# Substitutions in a minibinder for a putative pre-16S rRNA nuclease

The target was a putative pre-16S rRNA nuclease from Actinomycetota, or possibly one domain of it.

Target sequence: MRPGVRVGVDVGKARIGVSRSDPDGMLALPVETVARADDGSDIARIQALVTEFGAVEAIVGLPLSLSGVHTLSTDDAVGFAERLAEAIGIPVRLVDERLSTVTAQSALRASGRTTRNSRSVVDQAAATVILQHALDAERASGNPPGTLAT

Starting binder sequence: NDDDDDDEEVRFLIAELEDIIRRAIRELDEVLRSGGSPRNREYIRELILMIILLQELIDELQQ

The predicted pose of the binder on its target:
């Protein structure tokens, strides 16, 4: 397991859930929800959090259909991850949300079925779970999870 | 329908967060048995804060 704090990112249309790990990459915990913005204030807020925590890598959830087909949500998350990677100066990895043993929930997100609950806690919970699954995958495989956003 | 899908996602998230809490509690128990070094005291404090934050998140999801 590589050392350092990771930041987890759940990219939604209106809101972005943010999570982080402990410095040893064992456990994920919630941080905050960031409003999605066209002016770059969303990425700037995540950059500030990355600096505050001294994070060494960011993990962005990649919503795929059950069959692994890219959707509009997939393209949006990839584009966000690429812009984030340009801004924060640390590696950004796209992690397949189907890495969990609960692929049905990943498929609901990929199909565009999102919670109607507007509470920011759902976004933070999703970001925490995404990050925890990525930490577990790296610990089990001995390799960094997912793929670099470039 | 949409309400049913939302309830399923929330239940899934709660279950996953509860698992993280159980893992944190097990880690806390192990560290408490290993003694009171300054590093262990800082780590214990961090684990307790993580458990509190995760429980608060679960409580909010249940409302």
């Amino acid at each position: 397991m590589r050392p350092g704090v990771r930041v987890g990112v759940d990219v939604g249309k209106a809101r972005i859930g943010v999570s982080r790990s402990d410095p040893d990459g064992m456990l994920a915990l919630p941080v905050e929800t960031v409003a999605r913005a066209d002016d770059g204030s969303d990425i700037a807020r995540i950059q500030a959090l990355v600096t505050e925590f001294g994070a060494v890598e960011a993990i962005v959830g990649l919503p795929l259909s059950l069959s692994g087909v890219h959707t509009l949500s997939t393209d949006d998350a990839v584009g966000f991850a690429e812009r984030l990677a340009e801004a924060i100066g640390i590696p950004v990895r796209l992690v397949d949300e189907r890495l969990s043993t609960v692929t049905a929930q990943s498929a609901l997100r990929a199909s565009g079925r999102t919670t109607r609950n507007s509470r920011s806690v759902v976004d933070q919970a999703a970001a925490t779970v995404i990050l925890q699954h990525a930490l577990d995958a790296e610990r089990a495989s001995g390799n960094p999870p997912g793929t670099l956003a470039t | 329908n949409d309400d049913d899908d939302d309830d399923e996602e929330v239940r899934f998230l709660i279950a996953e967060l509860e698992d993280i809490i159980r893992r944190a509690i097990r880690e806390l128990d192990e560290v408490l048995r290993s003694g009171g070094s300054p590093r262990n005291r800082e780590y214990i404090r961090e684990l307790i804060l993580m458990i509190i934050l995760l429980q608060e998140l679960i409580d909010e999801l249940q409302q």

All structures and outcomes described here came from computational prediction, and none was measured.

## Variant 1

Binder Tyr43, in helix 2, was changed to Arg. The tyrosine had only grazed target Met26.

Relative to the starting design, the substitution was predicted to favor complex formation strongly, and this variant became the template. Arg43 formed a salt bridge with Asp22 in a target loop, so the gain probably came from replacing a marginal contact with a complementary charge.

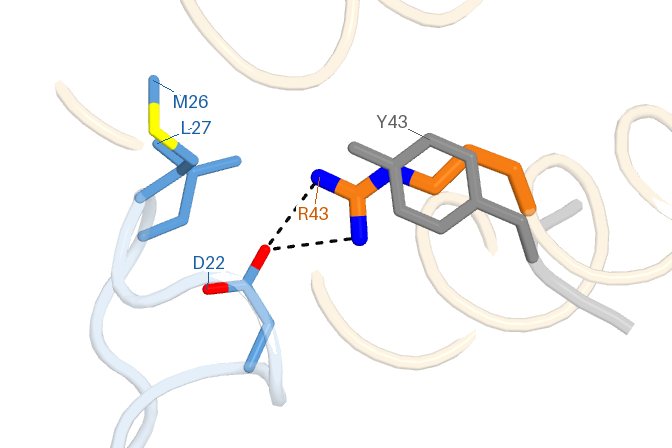
Tyr43 to Arg near target Asp22, Met26 and Leu27, with the old side chain gray, the new one orange and target residues blue. Only one of the repeated predictions is pictured each time, with dashes for its possible hydrogen bonds; the text counts only contacts that most of the models share.

## Variant 2

Leu17, in binder helix 1, was changed to Phe. It had packed against Thr128 on a target helix.

Predicted engagement with the target faded sharply, and the template was kept. No reliable pose emerged, perhaps because the rigid ring was too bulky for the space leucine had filled.

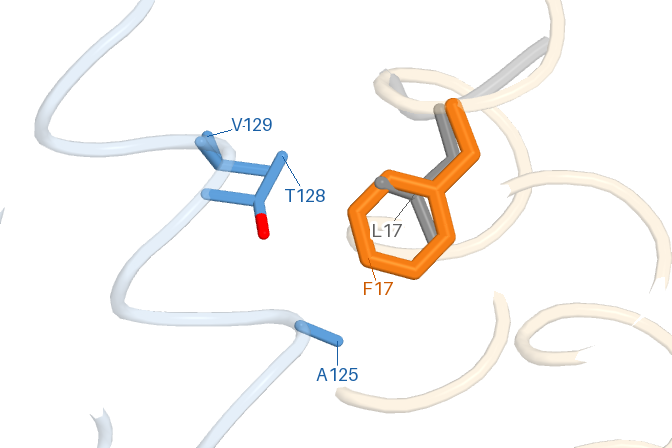
Leu17 to Phe, overlaid on the template's pose, with target Ala125, Thr128 and Val129.

## Variant 3

Binder Asp5 (helix 1) and Met50 (helix 2) both became Phe. Asp5 had brushed target Leu108, while Met50 had rested on target Asp22, Leu27 and Leu29.

Predicted binding strength was lower than for the template, which remained in place. Phe50 kept the same partners and Phe5 reached target Val122 and Ala126, but the pose shifted. The added bulk may have unsettled the fit, though neither ring could be blamed individually.

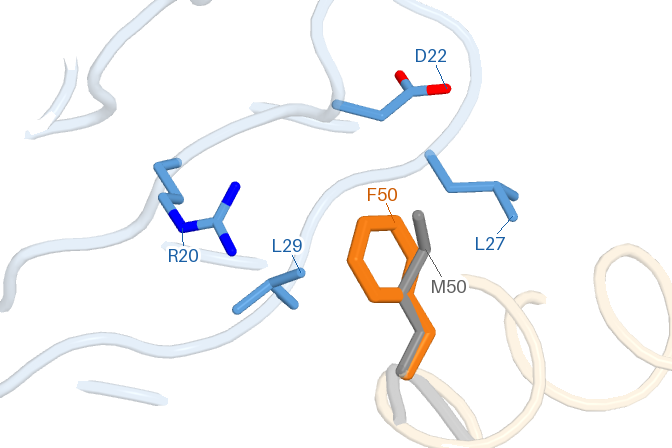
Met50 to Phe with target Arg20, Asp22, Leu27 and Leu29.

## Variant 4

This variant combined binder Asp2 to Leu, Glu9 to Thr and Ala24 to Ile. Asp2, in the opening loop, had skimmed target Arg113 and Thr115. In helix 1, Glu9 had packed on target Gln105 and formed a salt bridge with Arg109, while Ala24 had grazed target Leu27.

Predicted affinity decreased greatly, and the template stood. Thr9 lost the salt bridge and hardly reached the target. Ile24 settled on target Leu27 while binder Met50 lost that contact, suggesting that one contact had merely displaced another.

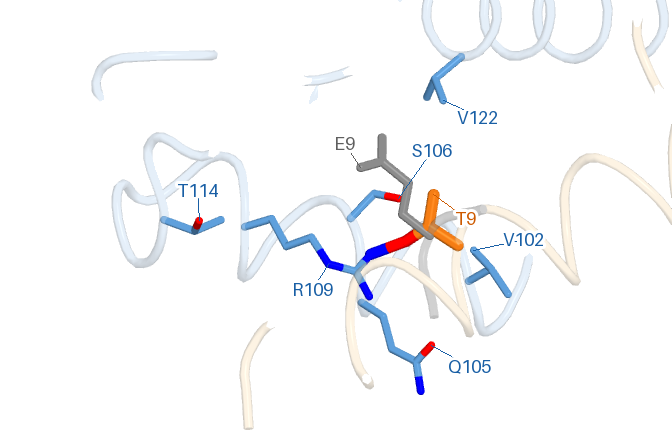
Glu9 to Thr with target Val102, Gln105, Ser106, Arg109, Thr114 and Val122.

## Variant 5

Binder Asp6, in helix 1, was changed to Glu. It had lightly touched target Thr114 and Thr115.

The substitution seemed to leave predicted complex formation unaffected, so the template was retained. Glu6 only brushed Asn117 in a target loop, and extra length alone apparently added little.

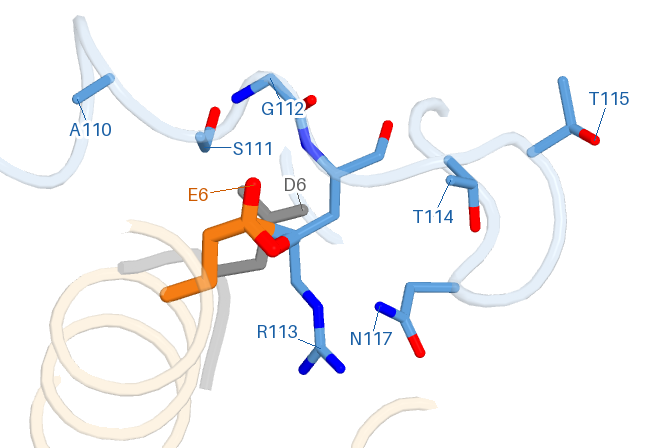
Asp6 to Glu beside target residues Ala110 through Thr115 and Asn117.

## Variant 6

Binder Asp6 became Lys, Arg23 became Asp and Arg43 became Ile. Asp6 had skimmed target Thr114 and Thr115, and Arg43 had paired with target Asp22. Arg23, in helix 1, had packed on target Leu27 and formed a salt bridge with Asp136, near the like-charged Arg139.

Modelled engagement fell steeply, no dependable pose was found, and the template was kept. Removing both arginines and placing an acid opposite target Asp136 plausibly spoiled the charge match.

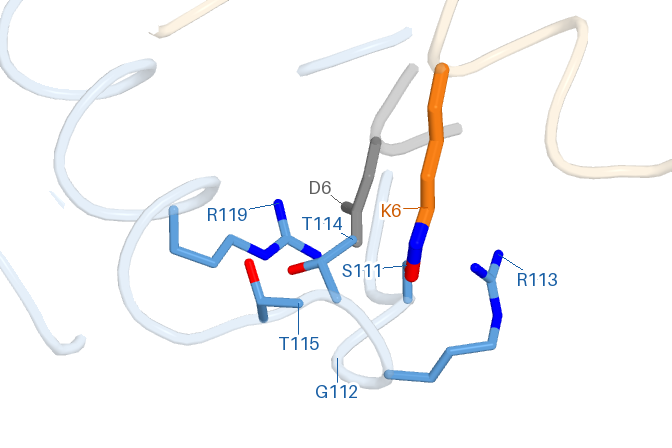
Asp6 to Lys with target Ser111 through Thr115 and Arg119.

## Variant 7

Glu16, in binder helix 1, was changed to Asp. It had packed on Val129 and hydrogen-bonded to His133, both on a target helix.

Predicted binding strength was far below the template's, and the variant was dropped. Asp16 still touched target Val129 but lost the hydrogen bond. Since the charge was unchanged, the shorter reach was the likely cause.

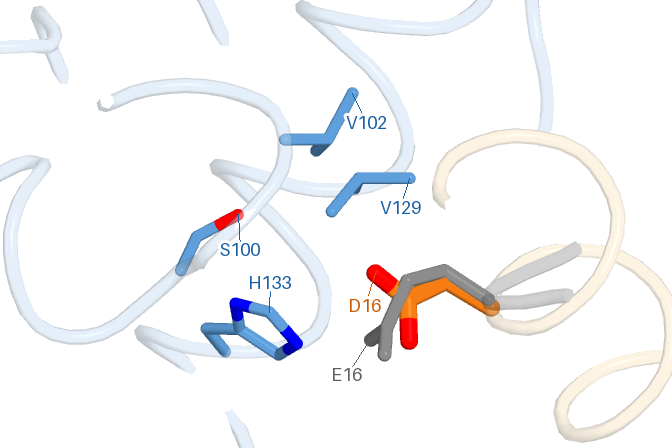
Glu16 to Asp with target Ser100, Val102, Val129 and His133.

## Variant 8

Binder helix 1 received Asp5 to Pro, Asp6 to Glu and Val10 to Ile. All had touched the target only lightly: Asp5 at Leu108, Asp6 at Thr114 and Thr115, and Val10 at Asn117, Arg119 and Val122.

Predicted affinity increased, and this variant became the template. Pro5 packed on target Leu108, Glu6 hydrogen-bonded to the backbone of target Thr115, Arg116 and Asn117, and Ile10 remained peripheral. Glu6 alone had made no difference, so its new neighbors may have helped position it. Proline, for example, can stiffen the start of a helix.

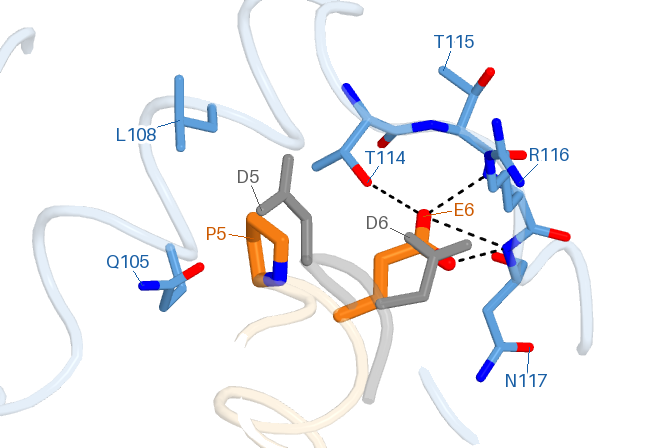
Asp6 to Glu and Asp5 to Pro with target Gln105, Leu108 and Thr114 through Asn117.

## Variant 9

Binder Glu6 became Ala, while in helix 2 Glu46 became Lys and Leu57 became Phe. Glu6 had bonded to the target's loop backbone, Glu46 had grazed target Arg20, Asp22 and Pro23, and Leu57 had nestled against target Pro30, Val121, Gln124 and Ala125.

The combination was predicted to disfavor complex formation strongly, leaving the template in place. Neither Ala6 nor Lys46 held a stable contact. Phe57 kept its partners, but binder Leu54 slipped off target Pro30. Lost hydrogen bonds and crowding could both have contributed.

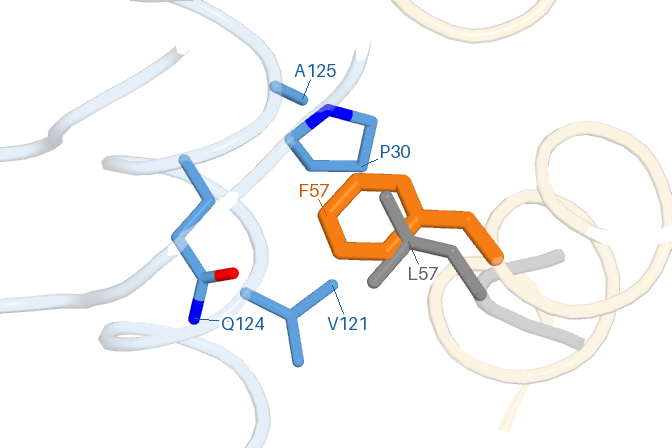
Leu57 to Phe with target Pro30, Val121, Gln124 and Ala125.

## Variant 10

Binder Ile20, in helix 1, became Asn, and Met50 became Pro. Ile20 had leaned on target Gln132, and Met50 on target Leu27 and Leu29.

Predicted engagement weakened greatly, and the template stayed. Asn20 still met target Gln132, but Pro50 lost target Leu27 and binder Leu54 left target Pro30. A proline within helix 2 may have distorted it, while asparagine offered less nonpolar surface.

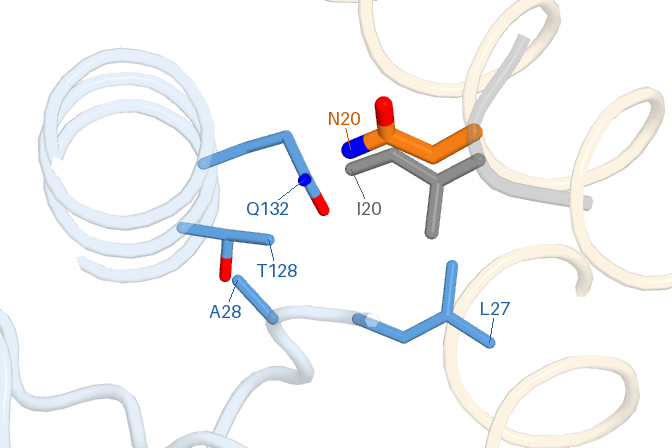
Ile20 to Asn with target Leu27, Ala28, Thr128 and Gln132.

## Variant 11

Gln63, the binder's last residue, was changed to Arg. It had only brushed target Arg119.

Computed binding strength was about level with the template's, and the substitution was not adopted. Arg63 made the same glancing contact, probably too loose for its charge to matter.

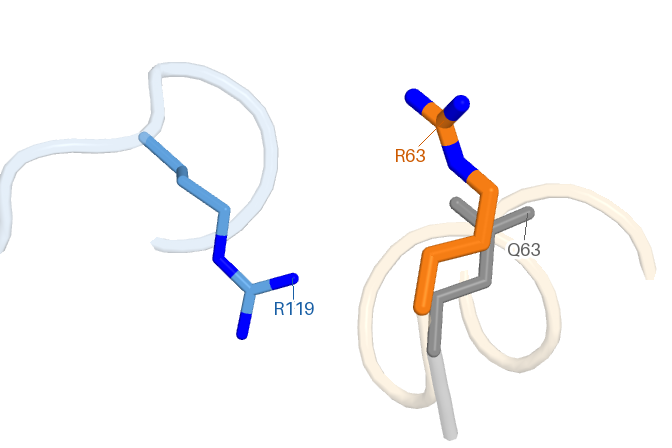
Gln63 to Arg with target Arg119.

## Variant 12

Binder Phe12, in helix 1, became Tyr, and Glu46 became Gln. Phe12 had packed on target Thr101 and Val102, while Glu46 had skimmed target Arg20, Asp22 and Pro23.

Predicted affinity stayed roughly put, as did the template. Tyr12 packed on target Leu99 instead, and Gln46 grazed target Pro23. Both positions appeared to tolerate conservative changes.

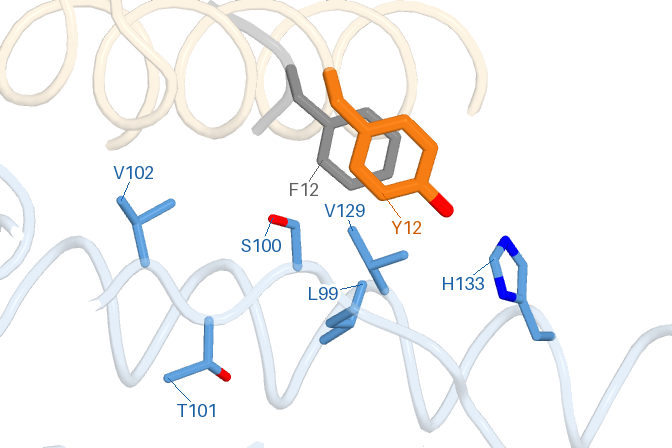
Phe12 to Tyr with target Leu99 through Val102, Val129 and His133.

## Variant 13

Binder Glu9 became Arg, Ile10 became Thr and Arg23 became Met. Glu9 and Arg23 had formed salt bridges with target Arg109 and Asp136, respectively, and Ile10 had brushed target Asn117 and Arg119.

Relative to the template, these substitutions were predicted to disfavor complex formation heavily, and they were discarded. Met23 still packed on target Leu27 but could not pair with Asp136, while Arg9 and Thr10 made only faint contacts. Losing both bridges without compensating packing was a plausible cause.

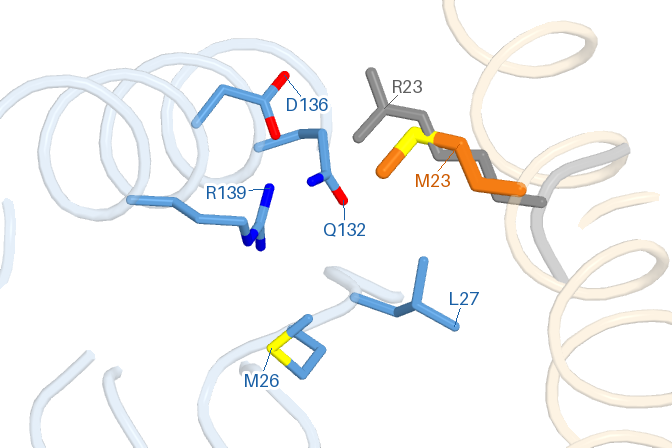
Arg23 to Met with target Met26, Leu27, Gln132, Asp136 and Arg139.

## Variant 14

This variant carried binder Ile20 to Val, Arg23 to Tyr and, in helix 2, Leu61 to Thr. Ile20 had touched target Gln132, and Arg23 target Leu27 and Asp136. Leu61 had packed on target Val121 and Val122 and made a backbone hydrogen bond with Arg119.

Modelled engagement dropped sharply, and the template was retained. With no trustworthy pose, the cause remained uncertain, although two nonpolar side chains had shrunk and a salt-bridging charge was gone.

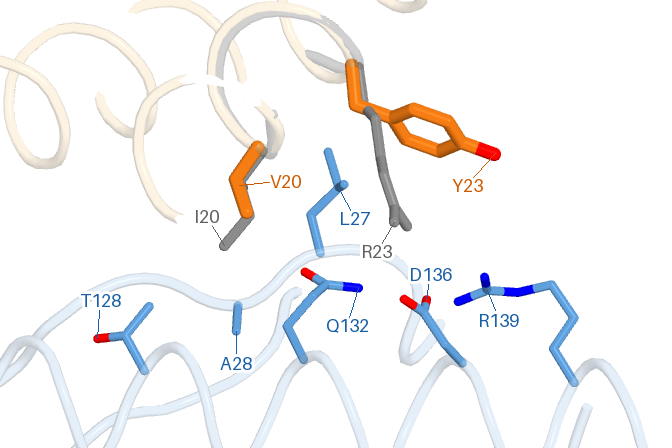
Arg23 to Tyr and Ile20 to Val, overlaid on the template's pose, with target Leu27, Ala28, Thr128, Gln132, Asp136 and Arg139.

## Variant 15

Glu60, in binder helix 2, was changed to Asp. It had packed on target Val121 and made a backbone hydrogen bond with Arg119.

Predicted binding strength roughly matched that of the template, which was kept. Asp60 preserved both interactions, so reach seemed less important here than at binder position 16.

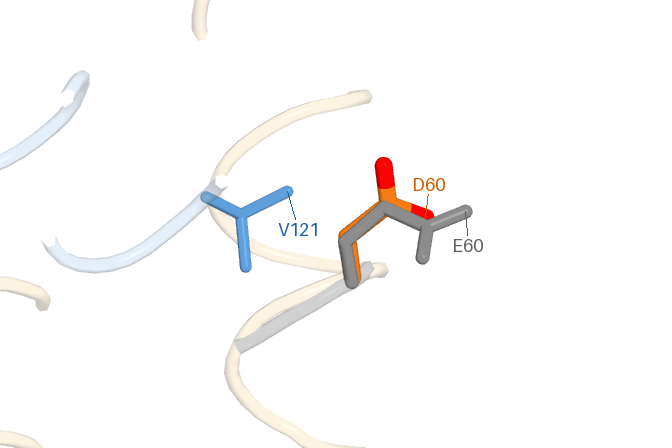
Glu60 to Asp with target Val121.

## Variant 16

Binder Arg23 became Gln, while Leu53 and Glu60, in helix 2, both became Arg. Arg23 had paired with target Asp136, Leu53 had rested on target Pro30, and Glu60 had contacted target Arg119 and Val121.

Predicted affinity decreased greatly, no reliable pose emerged, and the template stood. Gln23 could not form the salt bridge, Arg53 may have crowded target Pro30, and Arg60 may have repelled target Arg119. These effects could not be separated.

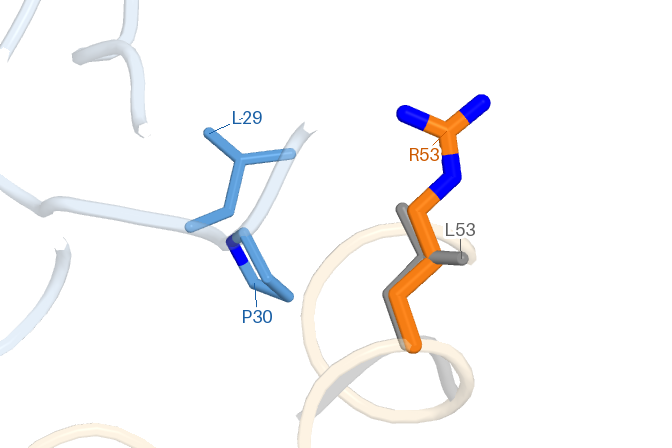
Leu53 to Arg, overlaid on the template's pose, with target Leu29 and Pro30.

## Variant 17

Binder Glu9 became Tyr, and Leu53 became Ser. Glu9 had packed against target Arg109 and formed a salt bridge with it, while Leu53 had lain on target Pro30.

The pair was predicted to favor complex formation, and this variant became the template. Tyr9 packed on target Ala107, Ser53 still touched target Pro30, and binder Ile10 gained contact with target Val122. The salt bridge was thus dispensable, perhaps offset by aromatic packing, though neither substitution was tested alone.

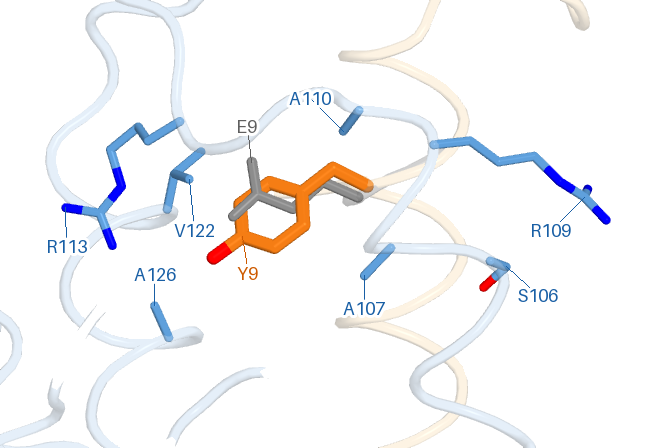
Glu9 to Tyr with target Ser106, Ala107, Arg109, Ala110, Arg113, Val122 and Ala126.

## The resulting design

Variant 17 was the best overall, with a confidently modelled interface and far better predicted binding than the starting design. It carried Asp5 to Pro, Asp6 to Glu, Glu9 to Tyr, Val10 to Ile, Tyr43 to Arg and Leu53 to Ser.

Final binder sequence: NDDDPEDEYIRFLIAELEDIIRRAIRELDEVLRSGGSPRNRERIRELILMIISLQELIDELQQ

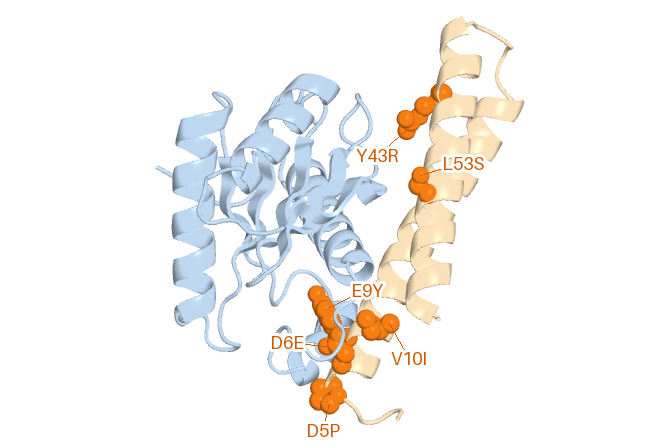
The final complex, with the target pale blue, the binder pale orange and side chains that differ from the start as orange spheres.

## What the predictions favored

The predictions favored a mostly aliphatic binding face. Binder Leu13, Leu17 and Ile20 lay along the target helix from Ala125 to Gln132, while binder Met50, Leu54, Leu57 and Leu61 covered target Leu27, Leu29, Pro30 and the helical stretch from Val121 to Ala125. Aromatic rings suited binder positions 9 and 12, and a small serine sufficed at 53.

Around that face, the predictions favored complementary polar groups: binder Arg43 opposite target Asp22, and binder Glu16, long enough to reach target His133. Binder Arg23 paired with target Asp136, and every variant replacing it fared far worse, though always alongside other substitutions. In the final model, binder Arg39 also paired with target Asp24, binder Asp4 and Asp7 with target Arg116, and binder Glu6 lay against target Asn117.

The clearest changes to avoid were Phe at binder position 17 and Asp at 16. Combined substitutions also cautioned, less conclusively, against Phe at 50 or 57, proline within helix 2, and positive charges at 6, 9 or 60, near the target's arginines.